Tuning an antibody Fv against a Paraburkholderia helix-turn-helix protein

A glycine was the most distinctive residue of this site, a spot with no side chain in a short loop just past the end of a helix. Lysine, arginines, glutamates and an isoleucine lay around it. The target was a helix-turn-helix protein from Paraburkholderia, possibly a single domain of it. All structures and effects here came from computational prediction, and none was measured.

Target sequence: MLGRALAKARIESGRTQEQVANHLGVDTQTISRQERGTNWPTLSRLIEFSDLYEIPVVTLLTPPSPETGLIGKLNEQLNNLDKEDRTLALHLMSDVCARLVKARTQRKR

Starting Fv: VH: EVQLVQSGPELKKPGASVKVSCKASGYIFEDDAINWVRQAPGQGLEWMGWINAADGEPTYADDFKGRFVFSLDTSVSTAYLQISSLKAEDTAVYYCERHPPGSNWGQGTLVTVSS VL: DIQVTQSPSSLSASVGDRVTITCITSTDIKDFLNWYQQKPGKVPKLLISGATSLQPGVPSRFSGSGSGTDFTLTISSLQPEDVATYYCLQGRKPPLTFGQGTKVEIK

Predicted structure:
Amino acid sequence: MLGRALAKARIESGRTQEQVANHLGVDTQTISRQERGTNWPTLSRLIEFSDLYEIPVVTLLTPPSPETGLIGKLNEQLNNLDKEDRTLALHLMSDVCARLVKARTQRKR
Amino acid sequence: EVQLVQSGPELKKPGASVKVSCKASGYIFEDDAINWVRQAPGQGLEWMGWINAADGEPTYADDFKGRFVFSLDTSVSTAYLQISSLKAEDTAVYYCERHPPGSNWGQGTLVTVSS
Amino acid sequence: DIQVTQSPSSLSASVGDRVTITCITSTDIKDFLNWYQQKPGKVPKLLISGATSLQPGVPSRFSGSGSGTDFTLTISSLQPEDVATYYCLQGRKPPLTFGQGTKVEIK
Repeated sequence: MLGRALAKARIESGRTQEQVANHLGVDTQTISRQERGTNWPTLSRLIEFSDLYEIPVVTLLTPPSPETGLIGKLNEQLNNLDKEDRTLALHLMSDVCARLVKARTQRKR
Repeated sequence: EVQLVQSGPELKKPGASVKVSCKASGYIFEDDAINWVRQAPGQGLEWMGWINAADGEPTYADDFKGRFVFSLDTSVSTAYLQISSLKAEDTAVYYCERHPPGSNWGQGTLVTVSS
Repeated sequence: DIQVTQSPSSLSASVGDRVTITCITSTDIKDFLNWYQQKPGKVPKLLISGATSLQPGVPSRFSGSGSGTDFTLTISSLQPEDVATYYCLQGRKPPLTFGQGTKVEIK
């Protein structure tokens, strides 16, 4: 599922597996295996794919399910923003999530 | 060593159907998509759409939604273009191309539709 | 849909001349532009991918430049074997869009 989403995004971006591998500093087989689902990318690598393909990370993680659901609705809202505002929204969300995680860890003290 | 080999020329009457094949070799067929490109006599190149070889999902340009159907047989690494209800204006050379490309075009299939 | 305007539609030049062909797109396509060469009676051949990347086996007299909306294919010294029609293709977003083509001839 994630692998097919990666392959689809790469194909739509017009990039070969070799071009992506060269950009990321890995061999072509690494890209091929991640797209076939035999190896899982790290979160850091997934963010690099998102940046390279100019596709939100949430789009790569969204199952090929109906347009209903929280992630689908969030994606629609992000797609209504231009690229700069979308990047800002993701940075703010990341900061909020990080603060919420810290708050929960501190409550367990 | 990537090669795309297409089926031979077709002569058809209006209203008939035709199925063009494009057999791929030299790469992992399921990794990429296959473009279909039309070139009418004396005209430029026209993108018809592509089919994703991993899942068989086609994408069609607007002018090619309807009578034009892309399909695959992954067991023999082959893509197909089927055209139904043929019209004289369908007379053209039809190319397959690996997408995203290197220099990998099929040799083209001339489809001639005349009464 | 992304419009692609290729110019000129034809040109005639002498052997050794510098030739330029341009493609302008209706929206920013970054570097997602390919250049193809089609010699008379032959299949198209990819010359340049990603606006600037020369394909293996393509003579170094061919080069591509540009990004965003303005792209140029340059032949630094035209040779007799370069007689062909040249097409650009925007590959940023489906539907993919070919330019109308540029027919290059020798005077």

Binder residues carry a VH or VL label and are numbered sequentially along each chain, not by an antibody scheme. Unlabelled residues belong to the target.

At the start, VH CDR-H2 faced Lys8, Ile11 and Glu12 on the helix, and CDR-H1 met Arg10 and Gln17. VH Pro100 lay across Gly14, Arg15 and Thr16, while VL Lys30 and VL Arg92 paired with Glu54.

The first variant combined VH Glu57 to Asp with VH Pro101 to Asp, and its predicted hold on the target was stronger. In CDR-H2, the shorter VH Asp57 kept the salt bridge to Lys8. In CDR-H3, VH Asp101 grazed Thr16, where the proline had made no lasting contact. A shorter acid may pay less for being held still, but neither replacement could be credited alone. Both went into the current lead.

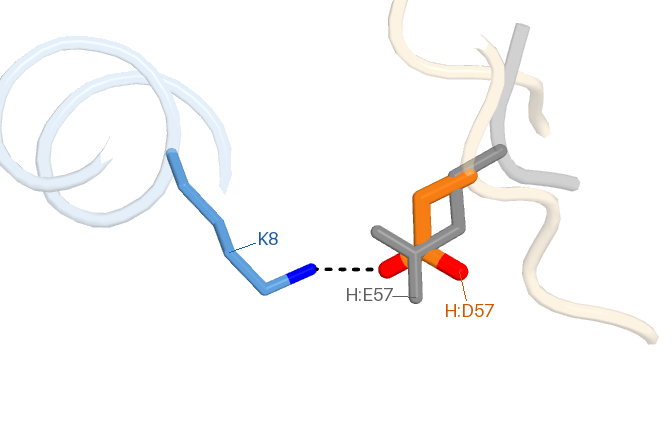
VH Glu57 to Asp beside Lys8, with the old side chain gray, the new one orange and target residues blue. The close-ups each come from a single predicted structure, whose polar contacts are dashed; the text counts only contacts that most of the models share.

VL Gly91 to Tyr, in CDR-L3, appeared beneficial to predicted binding. The glycine had only brushed Gly14, whereas the tyrosine rested against it. A target glycine leaves its backbone exposed, and a flat ring probably covered that surface well. VH Asp31 lost a hydrogen bond to Ser32, but the tyrosine was carried forward.

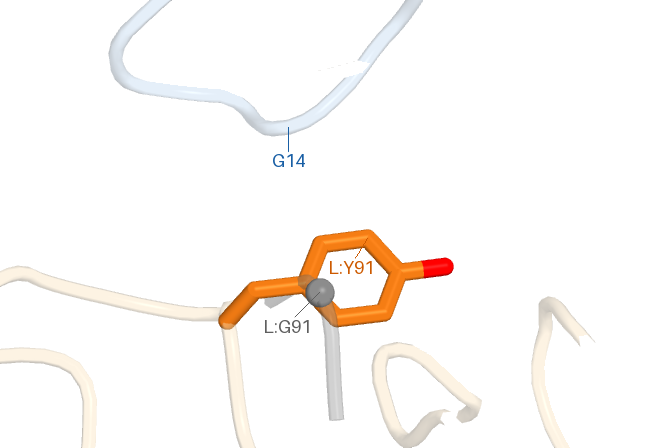
VL Gly91 to Tyr beside Gly14.

For VH Pro100 to Ser together with VL Phe32 to Leu, predicted affinity fell far below that of the current lead. The proline and the CDR-L1 phenylalanine had both pressed against Gly14 and Arg15, and without them the Fv could not be placed reliably. Removing both rings may have left the loop unsupported, though their shares could not be separated.

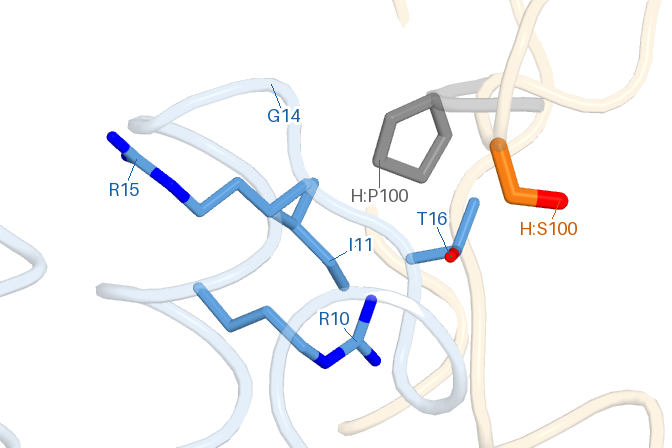
VH Pro100 to Ser, with Arg10, Ile11, Gly14, Arg15 and Thr16.

With VL Lys30 to Arg, modelled binding held about steady. The arginine preserved this CDR-L1 position's salt bridge to Glu54 but came close to the similarly charged Arg15. Either base seemed to serve, and the lysine stayed.

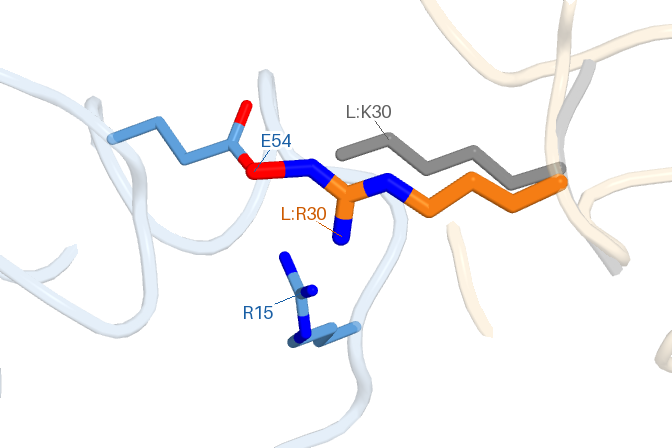
VL Lys30 to Arg, with Arg15 and Glu54.

When the binder took VH Asp32 to Leu and VH Pro100 to His, its complex was predicted to form far less readily. The CDR-H1 aspartate had paired with Arg10, and the proline had covered Gly14 and Arg15. Leucine cannot form a salt bridge, and histidine is bulkier and more polar than proline, but no trustworthy arrangement emerged to show which mattered.

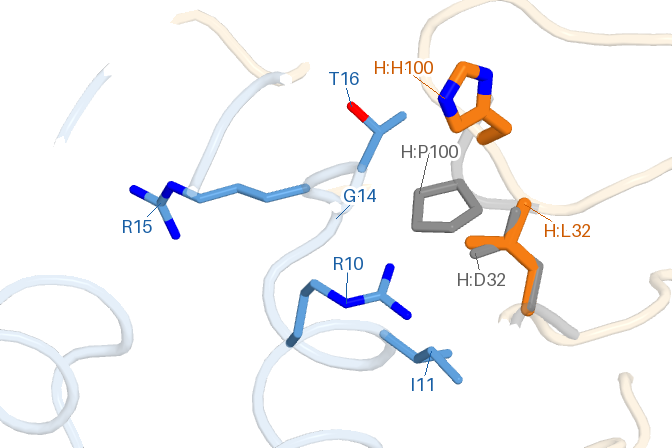
VH Pro100 to His and VH Asp32 to Leu, laid onto the earlier pose, with Arg10, Ile11 and Gly14 to Thr16.

VH Ala54 to Val, in CDR-H2, was expected to improve binding. The alanine had no persistent contact, while the valine nestled against Arg4 and Lys8, whose long stems offer nonpolar surface beneath their charged tips. VH Asn52 and VH Asp55 also closed onto Lys8, and VH Ala33 onto Ile11, suggesting a snugger fit along the helix. This variant became the current lead.

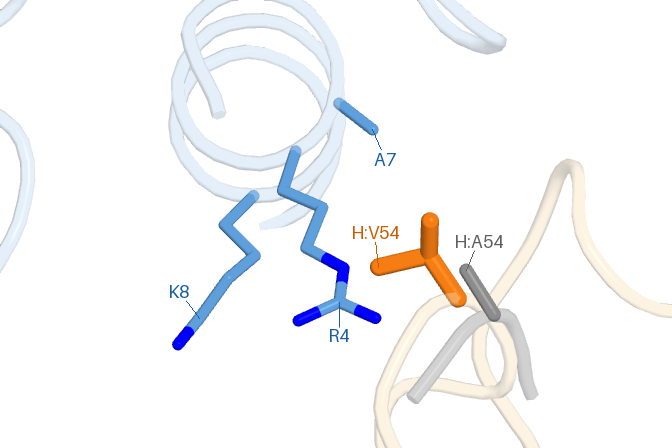
VH Ala54 to Val, with Arg4, Ala7 and Lys8.

In the variant with VH Ala53 to Gly and VL Arg92 to Lys, the computed hold was essentially unchanged. VH position 53 stayed clear of the target, and the CDR-L3 lysine inherited the salt bridge to Glu54, so charge seemed to be what counted there. A new pairing of VH Asp31 with Arg36 brought no evident net gain, and neither replacement was kept.

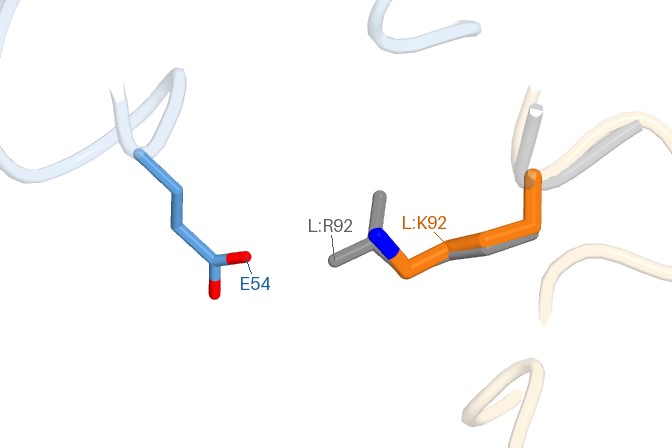
VL Arg92 to Lys beside Glu54.

VH Asp32 to Tyr appeared largely inconsequential for modelled binding. The salt bridge to Arg10 gave way to a glancing touch on Ile11. VH Ala33 and VH Trp50 left Ile11, while VH Asn52 moved onto it and VH Val54 gained a backbone hydrogen bond to Arg4. The bridge was apparently dispensable, or these shifts made up for it. The aspartate remained.

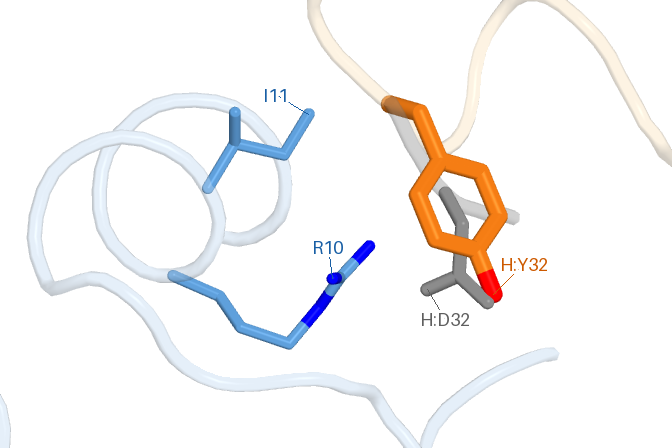
VH Asp32 to Tyr, with Arg10 and Ile11.

VH Pro100 to Trp brought a steep decline in predicted affinity from the current lead. The proline had fitted against Ile11, Gly14, Arg15 and Thr16, and with tryptophan no dependable binding mode was found. This replacement stood alone, so the position itself mattered, probably through the proline's compact shape or its restraint of CDR-H3.

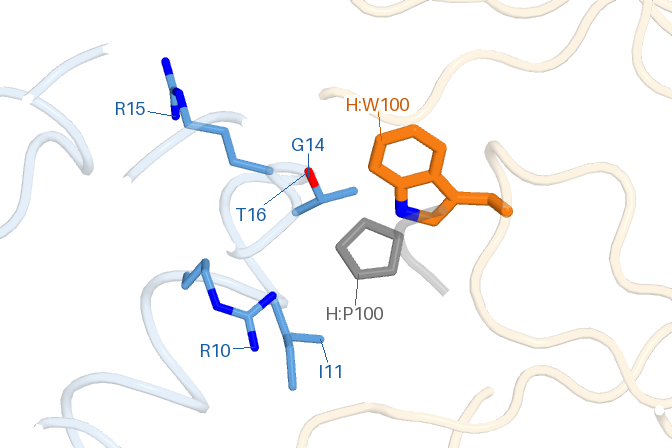
VH Pro100 to Trp, laid onto the earlier pose, with Arg10, Ile11 and Gly14 to Thr16.

With VH Asp57 to Pro, computed binding weakened sharply. The aspartate had lain along Lys8 and paired with its charge. The proline instead met Pro66, VH Asp55 reached Pro64, and VH Ala33 and VH Trp50 came off Ile11. Losing the acid and constraining the backbone seemed to shift the Fv into a poorer position.

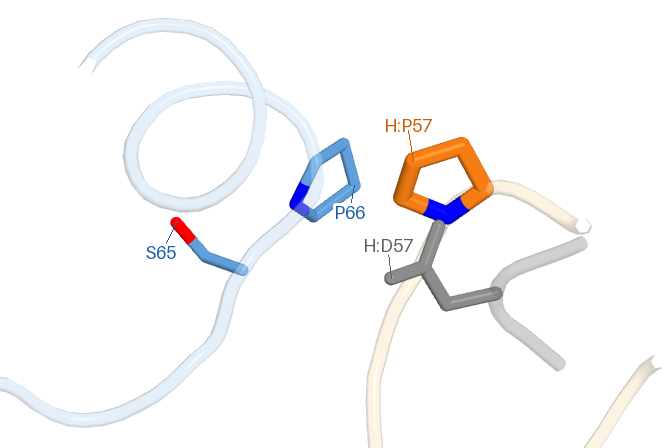
VH Asp57 to Pro, with the old binder laid onto the new pose, near Ser65 and Pro66.

Given VL Arg92 to Leu, the complex was predicted to form less readily. The salt bridge to Glu54 vanished, and the leucine only skimmed Glu12. VH Ala33 and VH Trp50 also slipped from Ile11. Since lysine had been tolerated, the missing positive charge was the likely cause.

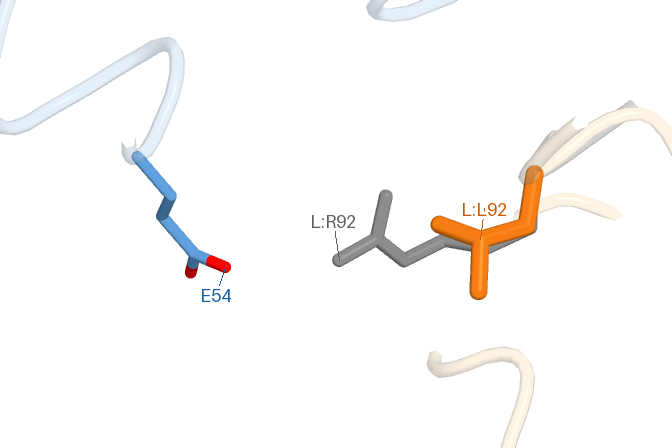
VL Arg92 to Leu, with Glu54.

VL Phe32 to Trp was expected to weaken binding greatly. Locally it looked fine, since the tryptophan still lay against Gly14 and Arg15 and added a hydrogen bond to the Ser13 backbone. However, VH Ala33 and VH Trp50 lost Ile11, and VH Asn52 lost Lys8. The larger ring may have nudged the helix away from VH, although similar losses accompanied milder outcomes and did not explain the size of this one.

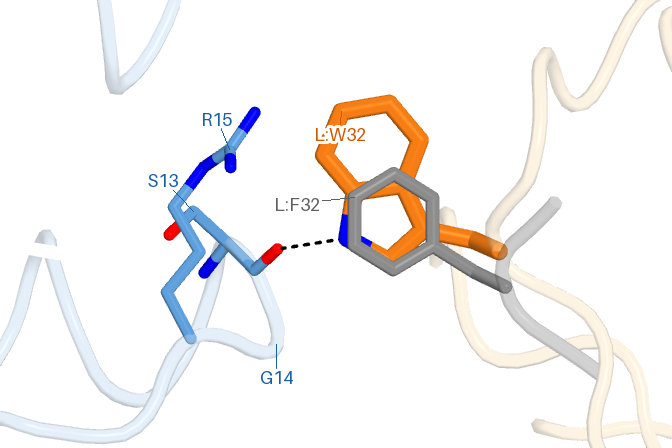
VL Phe32 to Trp, with Ser13, Gly14 and Arg15.

In the variant pairing VH Asp57 to Glu with VL Phe32 to Asn, the predicted hold was weaker. The restored glutamate hardly reached Lys8 and made no salt bridge, although it had made one in the starting design. The small, polar asparagine gave up Gly14 and Arg15 for a faint contact with Ser13. Either loss could have been responsible.

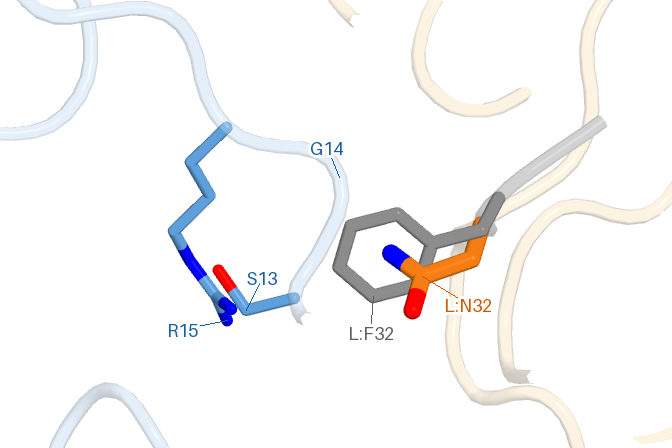
VL Phe32 to Asn, with Ser13, Gly14 and Arg15.

VH Val54 to His plus VL Arg92 to Thr appeared detrimental to modelled binding. The histidine kept Arg4, reached Ala7 and hydrogen bonded to the Glu35 backbone, but let go of Lys8, as did VH Asn52 and VH Asp55. The threonine traded the Glu54 salt bridge for a light touch on Glu12. Losing that charge might have been enough, so the histidine's own effect stayed unclear.

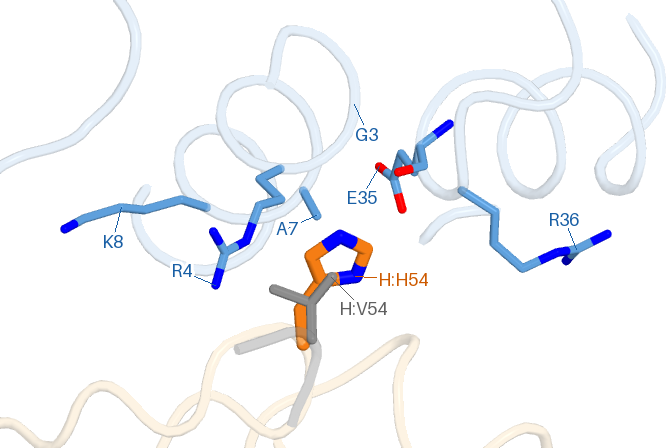
VH Val54 to His, with Arg4, Ala7, Lys8 and Glu35 among the residues drawn.

For VH Asp55 to Glu with VL Arg92 to Thr, computed affinity dropped far below that of the current lead. The CDR-H2 aspartate had leaned on Arg4 and Lys8 and formed a salt bridge with the lysine. The longer glutamate paired with Arg4 instead and touched Pro64, while VH Asn52 and VH Val54 left Lys8. The threonine again lost Glu54. The larger fall hinted that acid length mattered, but no variant isolated it.

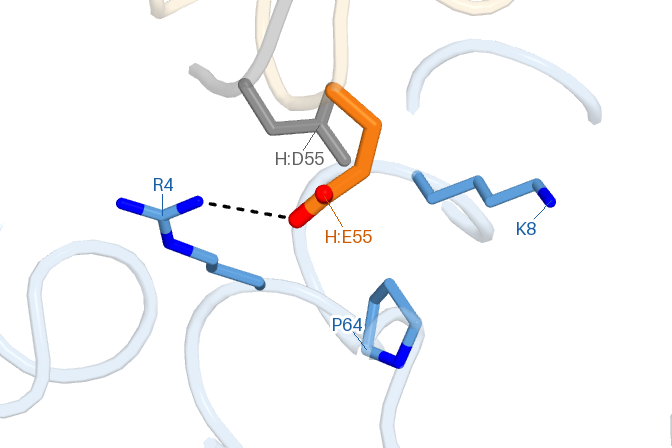
VH Asp55 to Glu, with Arg4, Lys8 and Pro64.

With VH Asp31 to Ile, in CDR-H1, predicted binding weakened. The isoleucine retained the backbone hydrogen bond to Arg10 and still lay against Gln17, but could not hydrogen bond to the glutamine as the aspartate had. VH Asn52 and VH Val54 also lost Lys8. Keeping that polar contact seemed to be worth more than relieving repulsion from nearby Glu35.

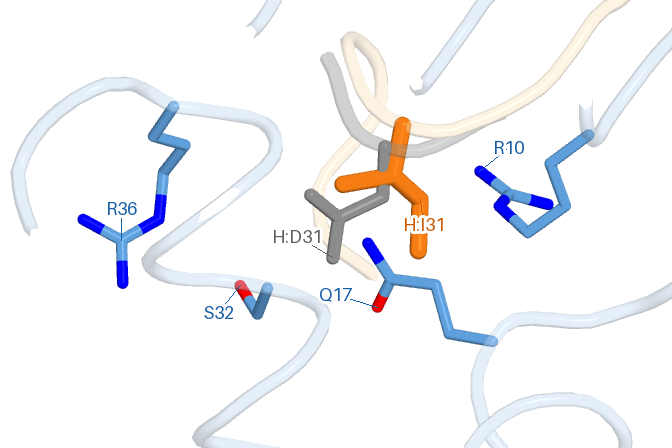
VH Asp31 to Ile, with Arg10, Gln17, Ser32 and Arg36.

After VH Pro100 to Asn, the complex was predicted to form much less readily. The proline's fit against Ile11 and Gly14 to Thr16 was replaced by no clear arrangement at all. Asparagine is far smaller than tryptophan, so excess bulk could not be the whole story. The rigid, nonpolar proline ring itself seemed to be needed.

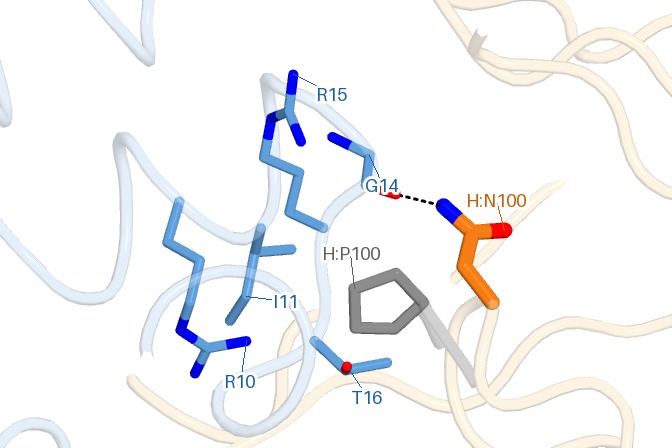
VH Pro100 to Asn, with Arg10, Ile11, Gly14, Arg15 and Thr16.

The best design overall carried VH Ala54 to Val, VH Glu57 to Asp, VH Pro101 to Asp and VL Gly91 to Tyr. Its predicted binding was far better than that of the starting Fv, though the modelled interface was only moderately confident.

Final Fv: VH: EVQLVQSGPELKKPGASVKVSCKASGYIFEDDAINWVRQAPGQGLEWMGWINAVDGDPTYADDFKGRFVFSLDTSVSTAYLQISSLKAEDTAVYYCERHPDGSNWGQGTLVTVSS VL: DIQVTQSPSSLSASVGDRVTITCITSTDIKDFLNWYQQKPGKVPKLLISGATSLQPGVPSRFSGSGSGTDFTLTISSLQPEDVATYYCLQYRKPPLTFGQGTKVEIK

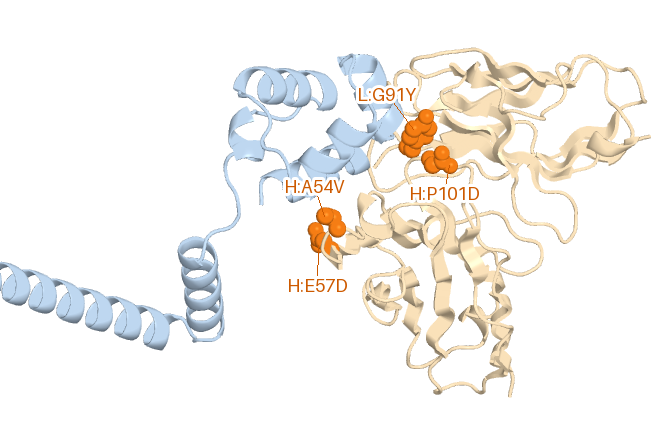
The final complex, with the target pale blue, the binder pale orange and side chains that differ from the start as orange spheres.

The predictions favored covering the Gly14 loop with well-fitted rings, namely VH Pro100, VL Phe32 and VL Tyr91. Along the helix, they favored VH Val54 against the stems of Arg4 and Lys8, short acids at VH 55 and 57 for the lysine's charge, and VH Ala33 and VH Trp50 on Ile11. Glu54 was best met by positive side chains at VL 30 and 92, either lysine or arginine, and Gln17 by a hydrogen bonding partner such as VH Asp31. The salt bridge to Arg10 looked negotiable. The predictions argued against replacing VH Pro100, enlarging VL Phe32, putting proline at VH 57, removing the charge at VL 92, or accepting a new hydrogen bond at the cost of the fit around Lys8 and Ile11.